Antibody Fv design against a nucleoside triphosphate pyrophosphohydrolase

The target was a nucleoside triphosphate pyrophosphohydrolase from Gammaproteobacteria.

Target sequence: MNQIDRLLTIMQRLRDPENGCPWDKEQTFATIAPYTLEETYEVLDAIAREDFDDLRGELGDLLFQVVFYAQMAQEEGRFDLMIFALLLAIN

Starting Fv, numbered sequentially along each chain: VH: QITLKESGPTLVKPTQTLTLTCTFSGFSFPASLFPYSWIRQPPGKALEWLASINGEDKKYNNPSLKSRLTVTKDTSKNQVVLTMTNMDPVDTATYYCARVYFKGMGSVFFDVWGQGTLVTVSS VL: DIQMTQSPSSLSTSVGDRVTITCRASQGISNGLAWYQQKPGKAPKLLIYAASSLQSGVASRFSGSGSGTDFTFTISSLQPEDVATYFCQQSYSTPFTFGQGTKLEIK

The two are predicted to dock like this:
């Protein structure tokens, strides 16, 4: 199992209606949106400070945001993470 | 970066209603979309979480105080307001507002705090 | 409610020493734990989230470990500016609850 599949599996468990994390399972596109902007600024700040250990962590946090959106979209039957990979590979 | 500031009365008499306002500023994205919490600390004692309100106006109250607490948000003024009824001397504490930050994986924490305001309840 | 039992309640040690503080939850909270530093008259400052993740801008001498019910906070080499009270907080479920704190002093 590749590490992206592990991350998707973790996200699905966090949002499980019965056994998931109380906060993760209650999030919506609107409630996640402000965190996406803040994490983007954290990435830029790490770059400006040349702090590559912090940059590694902040990029992970940003990637987690993308996975979070993909999981929520999949739950609503809209799209999933695989569609992003297909779109990038075609273009 | 976002900053938070609590405002309201510093002296309240027993049985009165306390109204505290948290004003947030310093962010280009609508800061009202973040969740905010009220947390208090009696002198020399542990912090106690009181209430939270999220970007969709969903409210969470500490069950031990639920009937006494109302939390609301005024997005036009970038404010979150706590109303706490029937104040008693045991409610004397420093009251903080804090931003609720979420990084996933069950990680919910308070990353930005206001300076706090001491509210004394006495005759 | 999830009760957080923190120990020791106070600790006095020397600059350069390793400091260890523990926090125990009354039930499993996975890695849903944060550590805060609070200096007199000031608001708490977040140091560690998710049990072991260092908040941005926090010195690398601070660290956290543990999962489930038993958690440890460590200062690898105590500095004079680290004199404060330290609190754990469970973030697993509401009501969010805090440890009673550990007052750290330099002897």
């Amino acid at each position: 199992m590749n590490q992206i599949d592990r991350l998707l599996t973790i996200m699905q468990r966090l949002r499980d209606p019965e056994n998931g994390c109380p906060w993760d399972k209650e999030q919506t596109f609107a409630t996640i949106a402000p965190y996406t902007l803040e994490e983007t600024y954290e990435v830029l700040d790490a770059i400006a400070r040349e702090d590559f250990d912090d940059l590694r962590g902040e990029l992970g946090d940003l990637l987690f945001q993308v996975v979070f959106y993909a999981q929520m979209a999949q739950e609503e039957g809209r799209f999933d993470l695989m569609i992003f990979a297909l779109l990038l590979a075609i273009n | 970066q976002i900053t938070l500031k609590e405002s309201g009365p510093t002296l309240v008499k027993p049985t009165q209603t306390l109204t505290l306002t948290c004003t947030f500023s310093g962010f280009s994205f609508p800061a009202s979309l973040f969740p905010y919490s009220w947390i208090r600390q009696p002198p020399g004692k542990a912090l106690e979480w009181l209430a939270s309100i999220n970007g969709e106006d969903k409210k969470y109250n500490n069950p031990s105080l639920k009937s006494r607490l109302t939390v609301t948000k005024d997005t036009s003024k970038n404010q979150v307001v706590l109303t706490m009824t029937n104040m008693d001397p045991v409610d004397t504490a420093t009251y903080y507002c804090a931003r609720v930050y979420f990084k996933g994986m069950g990680s919910v924490f308070f990353d930005v705090w206001g300076q706090g305001t001491l509210v004394t309840v006495s005759s | 409610d999830i009760q957080m039992t923190q120990s020791p309640s106070s600790l006095s040690t020397s600059v350069g020493d390793r400091v260890t503080i523990t926090c125990r939850a009354s039930q499993g909270i996975s890695n849903g734990l944060a550590w805060y530093q609070q200096k007199p008259g000031k608001a708490p400052k977040l140091l560690i989230y998710a049990a072991s993740s260092l908040q941005s801008g926090v010195a690398s001498r601070f660290s956290g470990s543990g999962s489930g019910t038993d958690f440890t906070f460590t200062i690898s080499s105590l500095q004079p500016e680290d004199v404060a009270t330290y609190f754990c907080q469970q973030s697993y479920s509401t009501p969010f609850t805090f440890g009673q704190g550990t007052k750290l002093e330099i002897k």

All structures and outcomes here came from computation, and none was measured in an experiment.

Trial 1 made heavy-chain Y101R and F102Y in the starting design, the first incumbent, and came out behind in the prediction. R101 traded a hydrogen bond to target E39 for salt bridges with target E38, E39 and E42. Y102 gained a hydrogen bond to target D24 but lost contact with target Q27. The added polar bonds did not explain the setback, and neither replacement was kept.

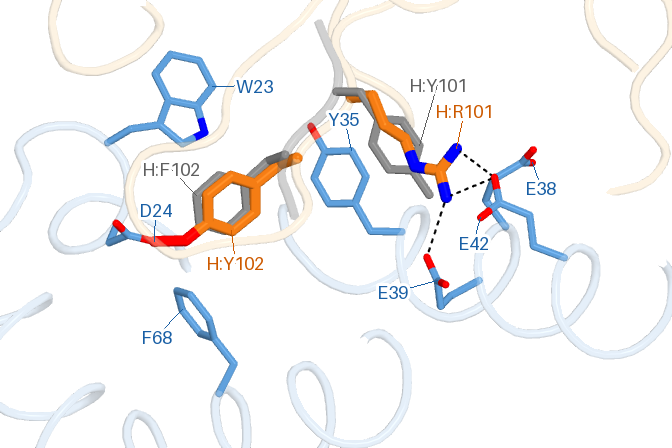
Heavy-chain Y101R and F102Y (old side chains gray, new ones orange) are shown with target W23, D24, Y35, E38, E39, E42 and F68 (blue). The close-ups each come from a single predicted structure, whose polar contacts are dashed; only those that persist from model to model count as bonds in the text.

Trial 2 paired heavy-chain F102Y with light-chain Y92R, and the modelled interface deteriorated. Light-chain position 92 only grazed the target with either side chain. Y102 again bonded to target D24, while heavy-chain M105 lost its backbone hydrogen bond to that residue. The added hydroxyl may have disturbed a site already suited to phenylalanine.

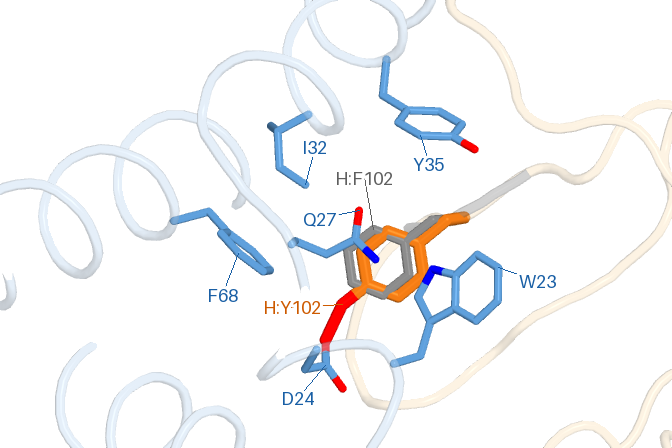
Heavy-chain F102Y is shown among target W23, D24, Q27, I32, Y35 and F68.

In trial 3, heavy-chain F34Y alone fell behind the incumbent in the prediction. This CDR-H1 ring still lay against target P34 and Y35 and added packing and a hydrogen bond with target E38. Neighbouring heavy-chain L33 lost its contact with target P34, which perhaps outweighed the new bond.

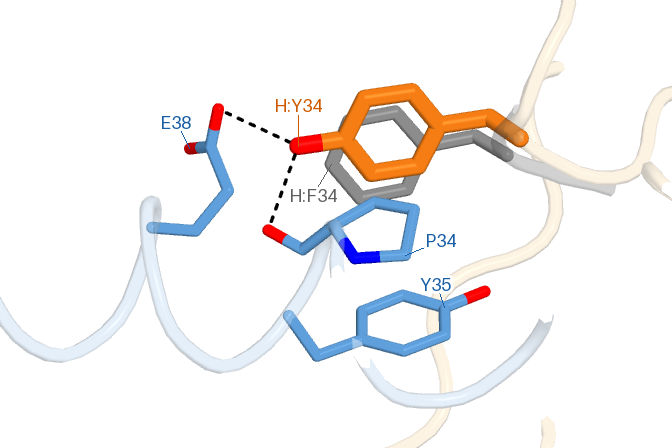
Heavy-chain F34Y appears beside target P34, Y35 and E38.

Trial 4 combined heavy-chain P35L, Y60M, R99N and K103R and came out far behind in the prediction. The variant could not be placed reliably, so its contacts were unknown. In the incumbent, heavy-chain Y60 had engaged target W23 and E26, R99 had paired with target E38, and K103 with target E39, E58 and D61. Disturbing these together was a plausible cause, but no single replacement could be blamed.

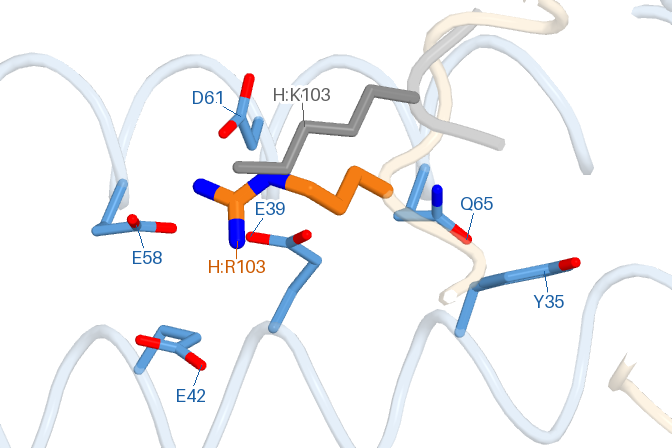
Heavy-chain K103R, with the variant laid onto the incumbent's pose, is shown with target Y35, E39, E42, E58, D61 and Q65.

With heavy-chain G104A in trial 5, the modelled interface deteriorated. The glycine had brushed target D24 and F64, whereas the alanine brushed only F64, and heavy-chain M105 lost its backbone hydrogen bond to target D24. Glycine allows backbone shapes that other residues resist, and this stretch of CDR-H3 may have needed that freedom.

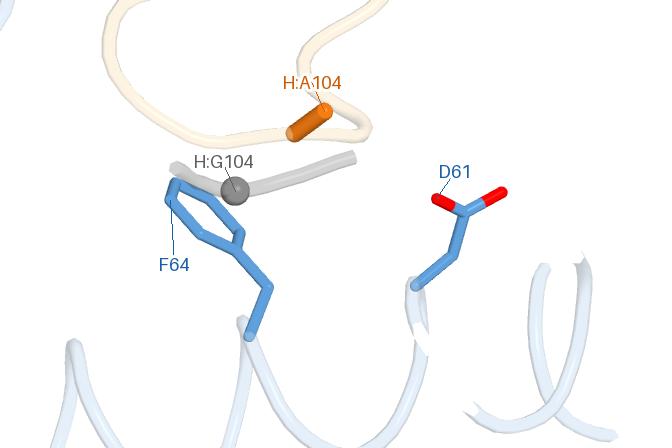
Heavy-chain G104A is shown near target D61 and F64, with the old binder laid onto the new pose.

Trial 6 introduced heavy-chain F29I and light-chain F96L, and the prediction was essentially unchanged. I29 covered target P34 and L37, and L96 rested on target W23, just as the phenylalanines had. Light-chain S91 gained a backbone hydrogen bond to target W23. Aliphatic side chains apparently could stand in for both rings, but the starting design remained the incumbent.

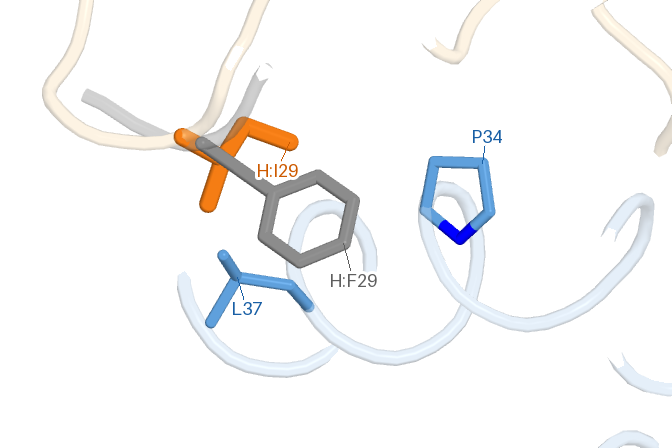
Heavy-chain F29I appears with target P34 and L37.

Trial 7 brought together heavy-chain F29Y, P35Q and Y101R with light-chain F96L, and it came out ahead in the prediction. Y29 and L96 preserved the old packing, and Q35 made a backbone hydrogen bond to target Y35, which the proline had scarcely reached. R101 stayed against target Y35, left target E38 and formed salt bridges with target E39 and E42. Heavy-chain K103 also paired with target E42, and light-chain S91 again bonded to target W23. Positive charge plausibly suited this acidic helix, suggesting that F102Y had been the burden in trial 1, although no replacement was isolated. All four were carried forward.

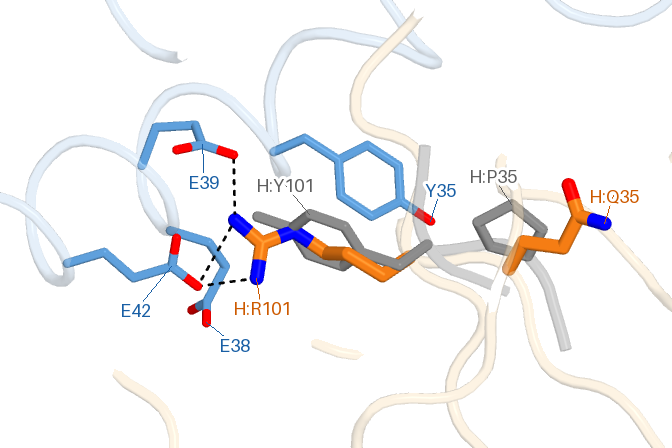
Heavy-chain Y101R and P35Q are shown with target Y35, E38, E39 and E42.

Heavy-chain R101K and V108M, in trial 8, came out behind the new incumbent in the prediction. K101 retained the charge but lost the salt bridges to target E39 and E42, so arginine's reach and broad guanidinium group may have mattered. M108 met target W23 as valine had, but heavy-chain F102 lost its packing against target W23 and D24, possibly through crowding.

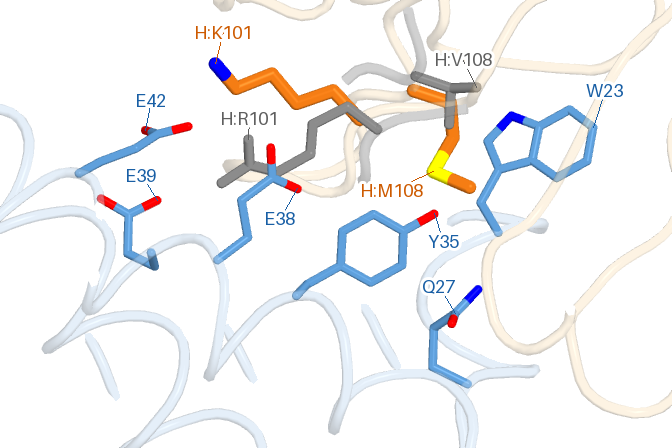
Heavy-chain R101K and V108M appear with target W23, Q27, Y35, E38, E39 and E42.

Trial 9 tested heavy-chain L33A with F34Y, and the modelled interface improved. A33 largely gave up the leucine's contact with target P34, while Y34 kept the ring's packing and added a hydrogen bond to target E38. Since F34Y alone had fallen behind in trial 3, the smaller neighbour may have let the tyrosine settle, or the replacements from trial 7 may have helped. Both joined the incumbent.

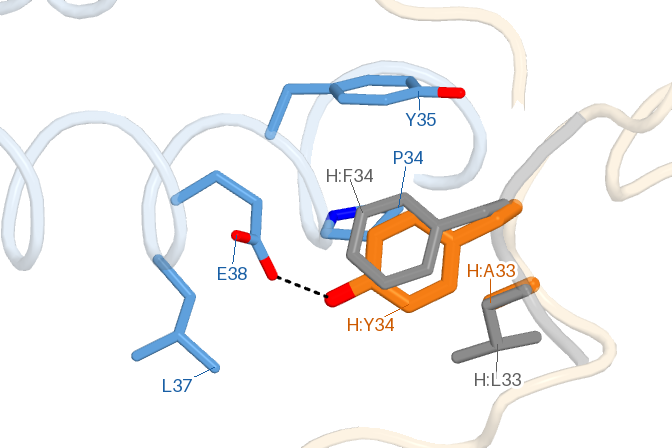
Heavy-chain L33A and F34Y are drawn beside target P34, Y35, L37 and E38.

In trial 10, light-chain P95V came out ahead in the prediction. Neither side chain made lasting contact with the target. However, adjacent light-chain T94 gained packing against target P22 and heavy-chain Y60 against target W23, while heavy-chain R99 lost its packing against target E38. The benefit was probably indirect, with the removal of a rigid proline letting CDR-L3 adjust. V95 was kept.

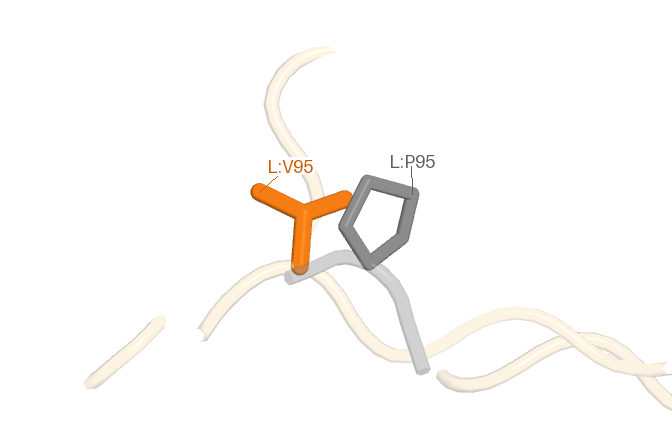
Light-chain P95V is shown with no target residue close enough to be drawn.

Trial 11 made heavy-chain S28G, Y34F and G106L plus light-chain Y49T, and the modelled interface deteriorated sharply. Heavy-chain S28 and light-chain Y49 had made only glancing contacts. F34 gave up the hydrogen bond to target E38, and L106 exchanged a backbone hydrogen bond to target D24 for contact with target C21. Heavy-chain F102 also came away from target D24, I32 and F68, suggesting that the bulky leucine had displaced the loop, though it was not tested alone.

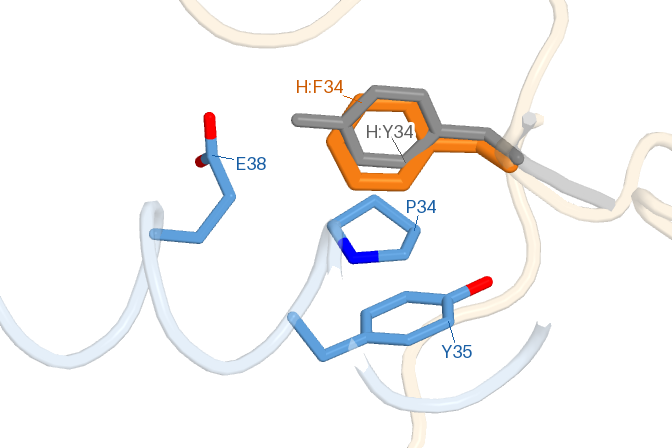
Heavy-chain Y34F is shown with target P34, Y35 and E38.

Trial 12, comprising heavy-chain Y34F, F102Y and M105F and light-chain Y92R, trailed the incumbent in the prediction. F105 reproduced methionine's contacts with target L14, F64 and D24, and R92 stayed peripheral. Y102 added its bond to target D24, but F34 lost the bond to target E38 and light-chain T94 slipped off target P22. Those losses may have outweighed the gain.

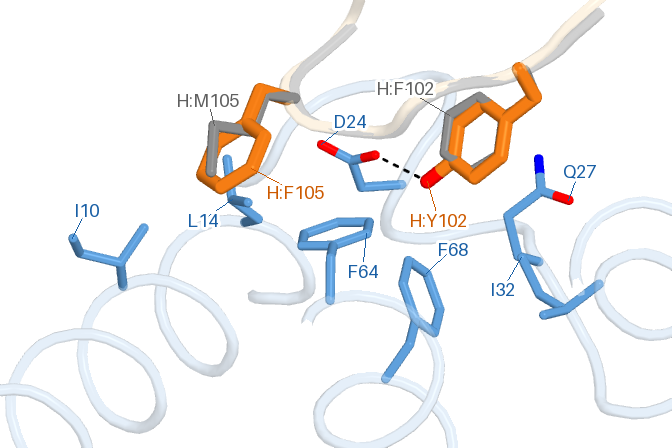
Heavy-chain F102Y and M105F appear among target I10, L14, D24, Q27, I32, F64 and F68.

When trial 13 applied heavy-chain Y34F and F102Y, the modelled interface deteriorated. F34 again lacked the bond to target E38. Y102 bonded to target D24 but left target W23, and heavy-chain G106 lost its backbone bond to target D24. As in trial 2, the hydroxyl may have competed with its own loop for that aspartate.

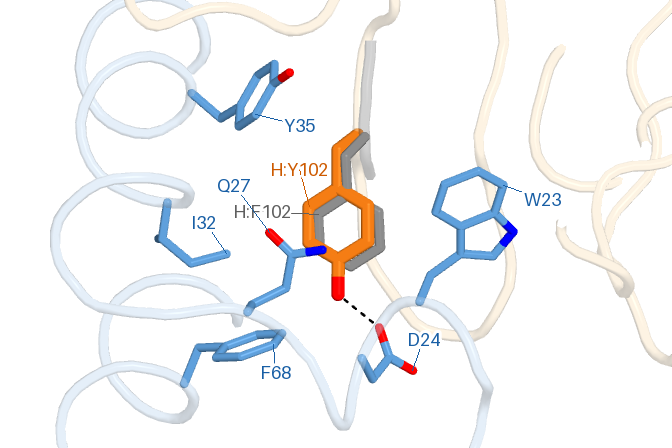
Heavy-chain F102Y is drawn with target W23, D24, Q27, I32, Y35 and F68.

Trial 14 joined heavy-chain G104A to light-chain T94Y and came out behind in the prediction. Y94 covered target P22 and W23 as threonine had. A104 pressed more closely on target F64 than glycine had, but heavy-chain F102 lost contact with target D24, I32 and F68. Together with trial 5, this suggested that even a methyl group here unsettled CDR-H3.

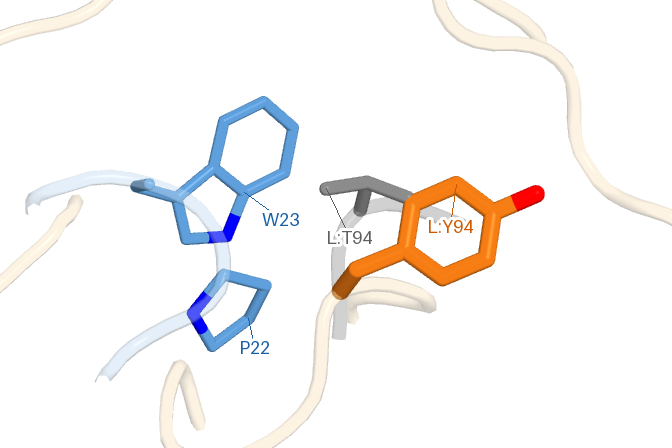
Light-chain T94Y appears beside target P22 and W23.

With heavy-chain Y34G and M105F in trial 15, the modelled interface deteriorated. F105 kept methionine's contacts and also reached target I10. G34, however, lost the tyrosine's hold on target E38 and only skimmed target P34. Heavy-chain Y29 parted from target A33, and heavy-chain V100 lost its backbone bond to target Y35. Removing the ring probably loosened this region more than F105 could offset.

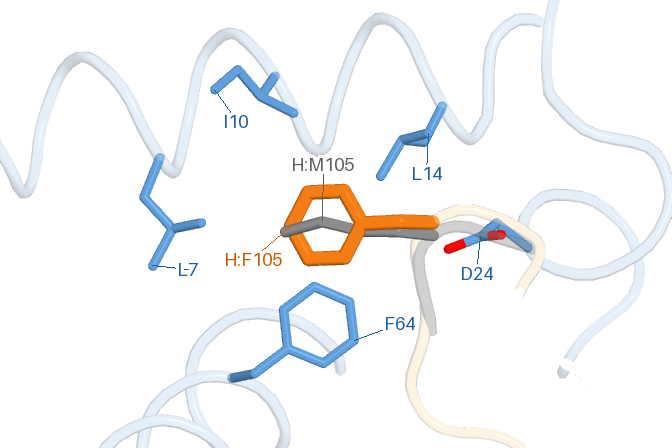
Heavy-chain M105F is shown with target L7, I10, L14, D24 and F64.

The best design was the incumbent from trial 10, which came out far ahead of the start in the prediction and had a confidently modelled interface. It carried heavy-chain F29Y, L33A, F34Y, P35Q and Y101R, and light-chain P95V and F96L.

Final sequence: VH: QITLKESGPTLVKPTQTLTLTCTFSGFSYPASAYQYSWIRQPPGKALEWLASINGEDKKYNNPSLKSRLTVTKDTSKNQVVLTMTNMDPVDTATYYCARVRFKGMGSVFFDVWGQGTLVTVSS VL: DIQMTQSPSSLSTSVGDRVTITCRASQGISNGLAWYQQKPGKAPKLLIYAASSLQSGVASRFSGSGSGTDFTFTISSLQPEDVATYFCQQSYSTVLTFGQGTKLEIK

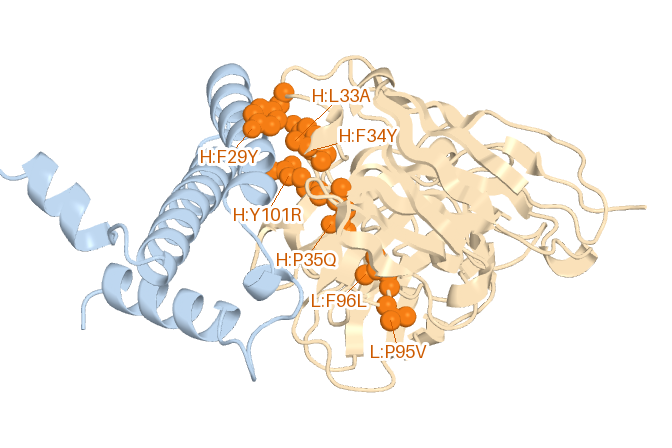
The whole final complex is shown with the target pale blue, the binder pale orange and the side chains that differ from the start as orange spheres.

Overall, the predictions favored a CDR-H3 with both positive charge and hydrophobic packing. Heavy-chain R99, R101 and K103 faced target E38, E39, E42, E58 and D61, while heavy-chain F102 lay among target W23, I32, Y35 and F68, and heavy-chain M105 against target L14 and F64. Around this core, the favored design had heavy-chain Y29 on target P34 and L37, heavy-chain Y34 bonding to target E38 beside a small residue at position 33, and valine in place of proline at light-chain position 95. Heavy-chain Y60 and V108 and light-chain T94 and L96 surrounded target W23.

The predictions disfavored alanine at heavy-chain position 104. On the weaker evidence of combined replacements, they also disfavored heavy-chain variants with bulk at 106, lysine at 101, tyrosine at 102 or no ring at 34. A new contact seldom helped the modelled interface when it loosened heavy-chain F102 or cost the loop a backbone bond to target D24.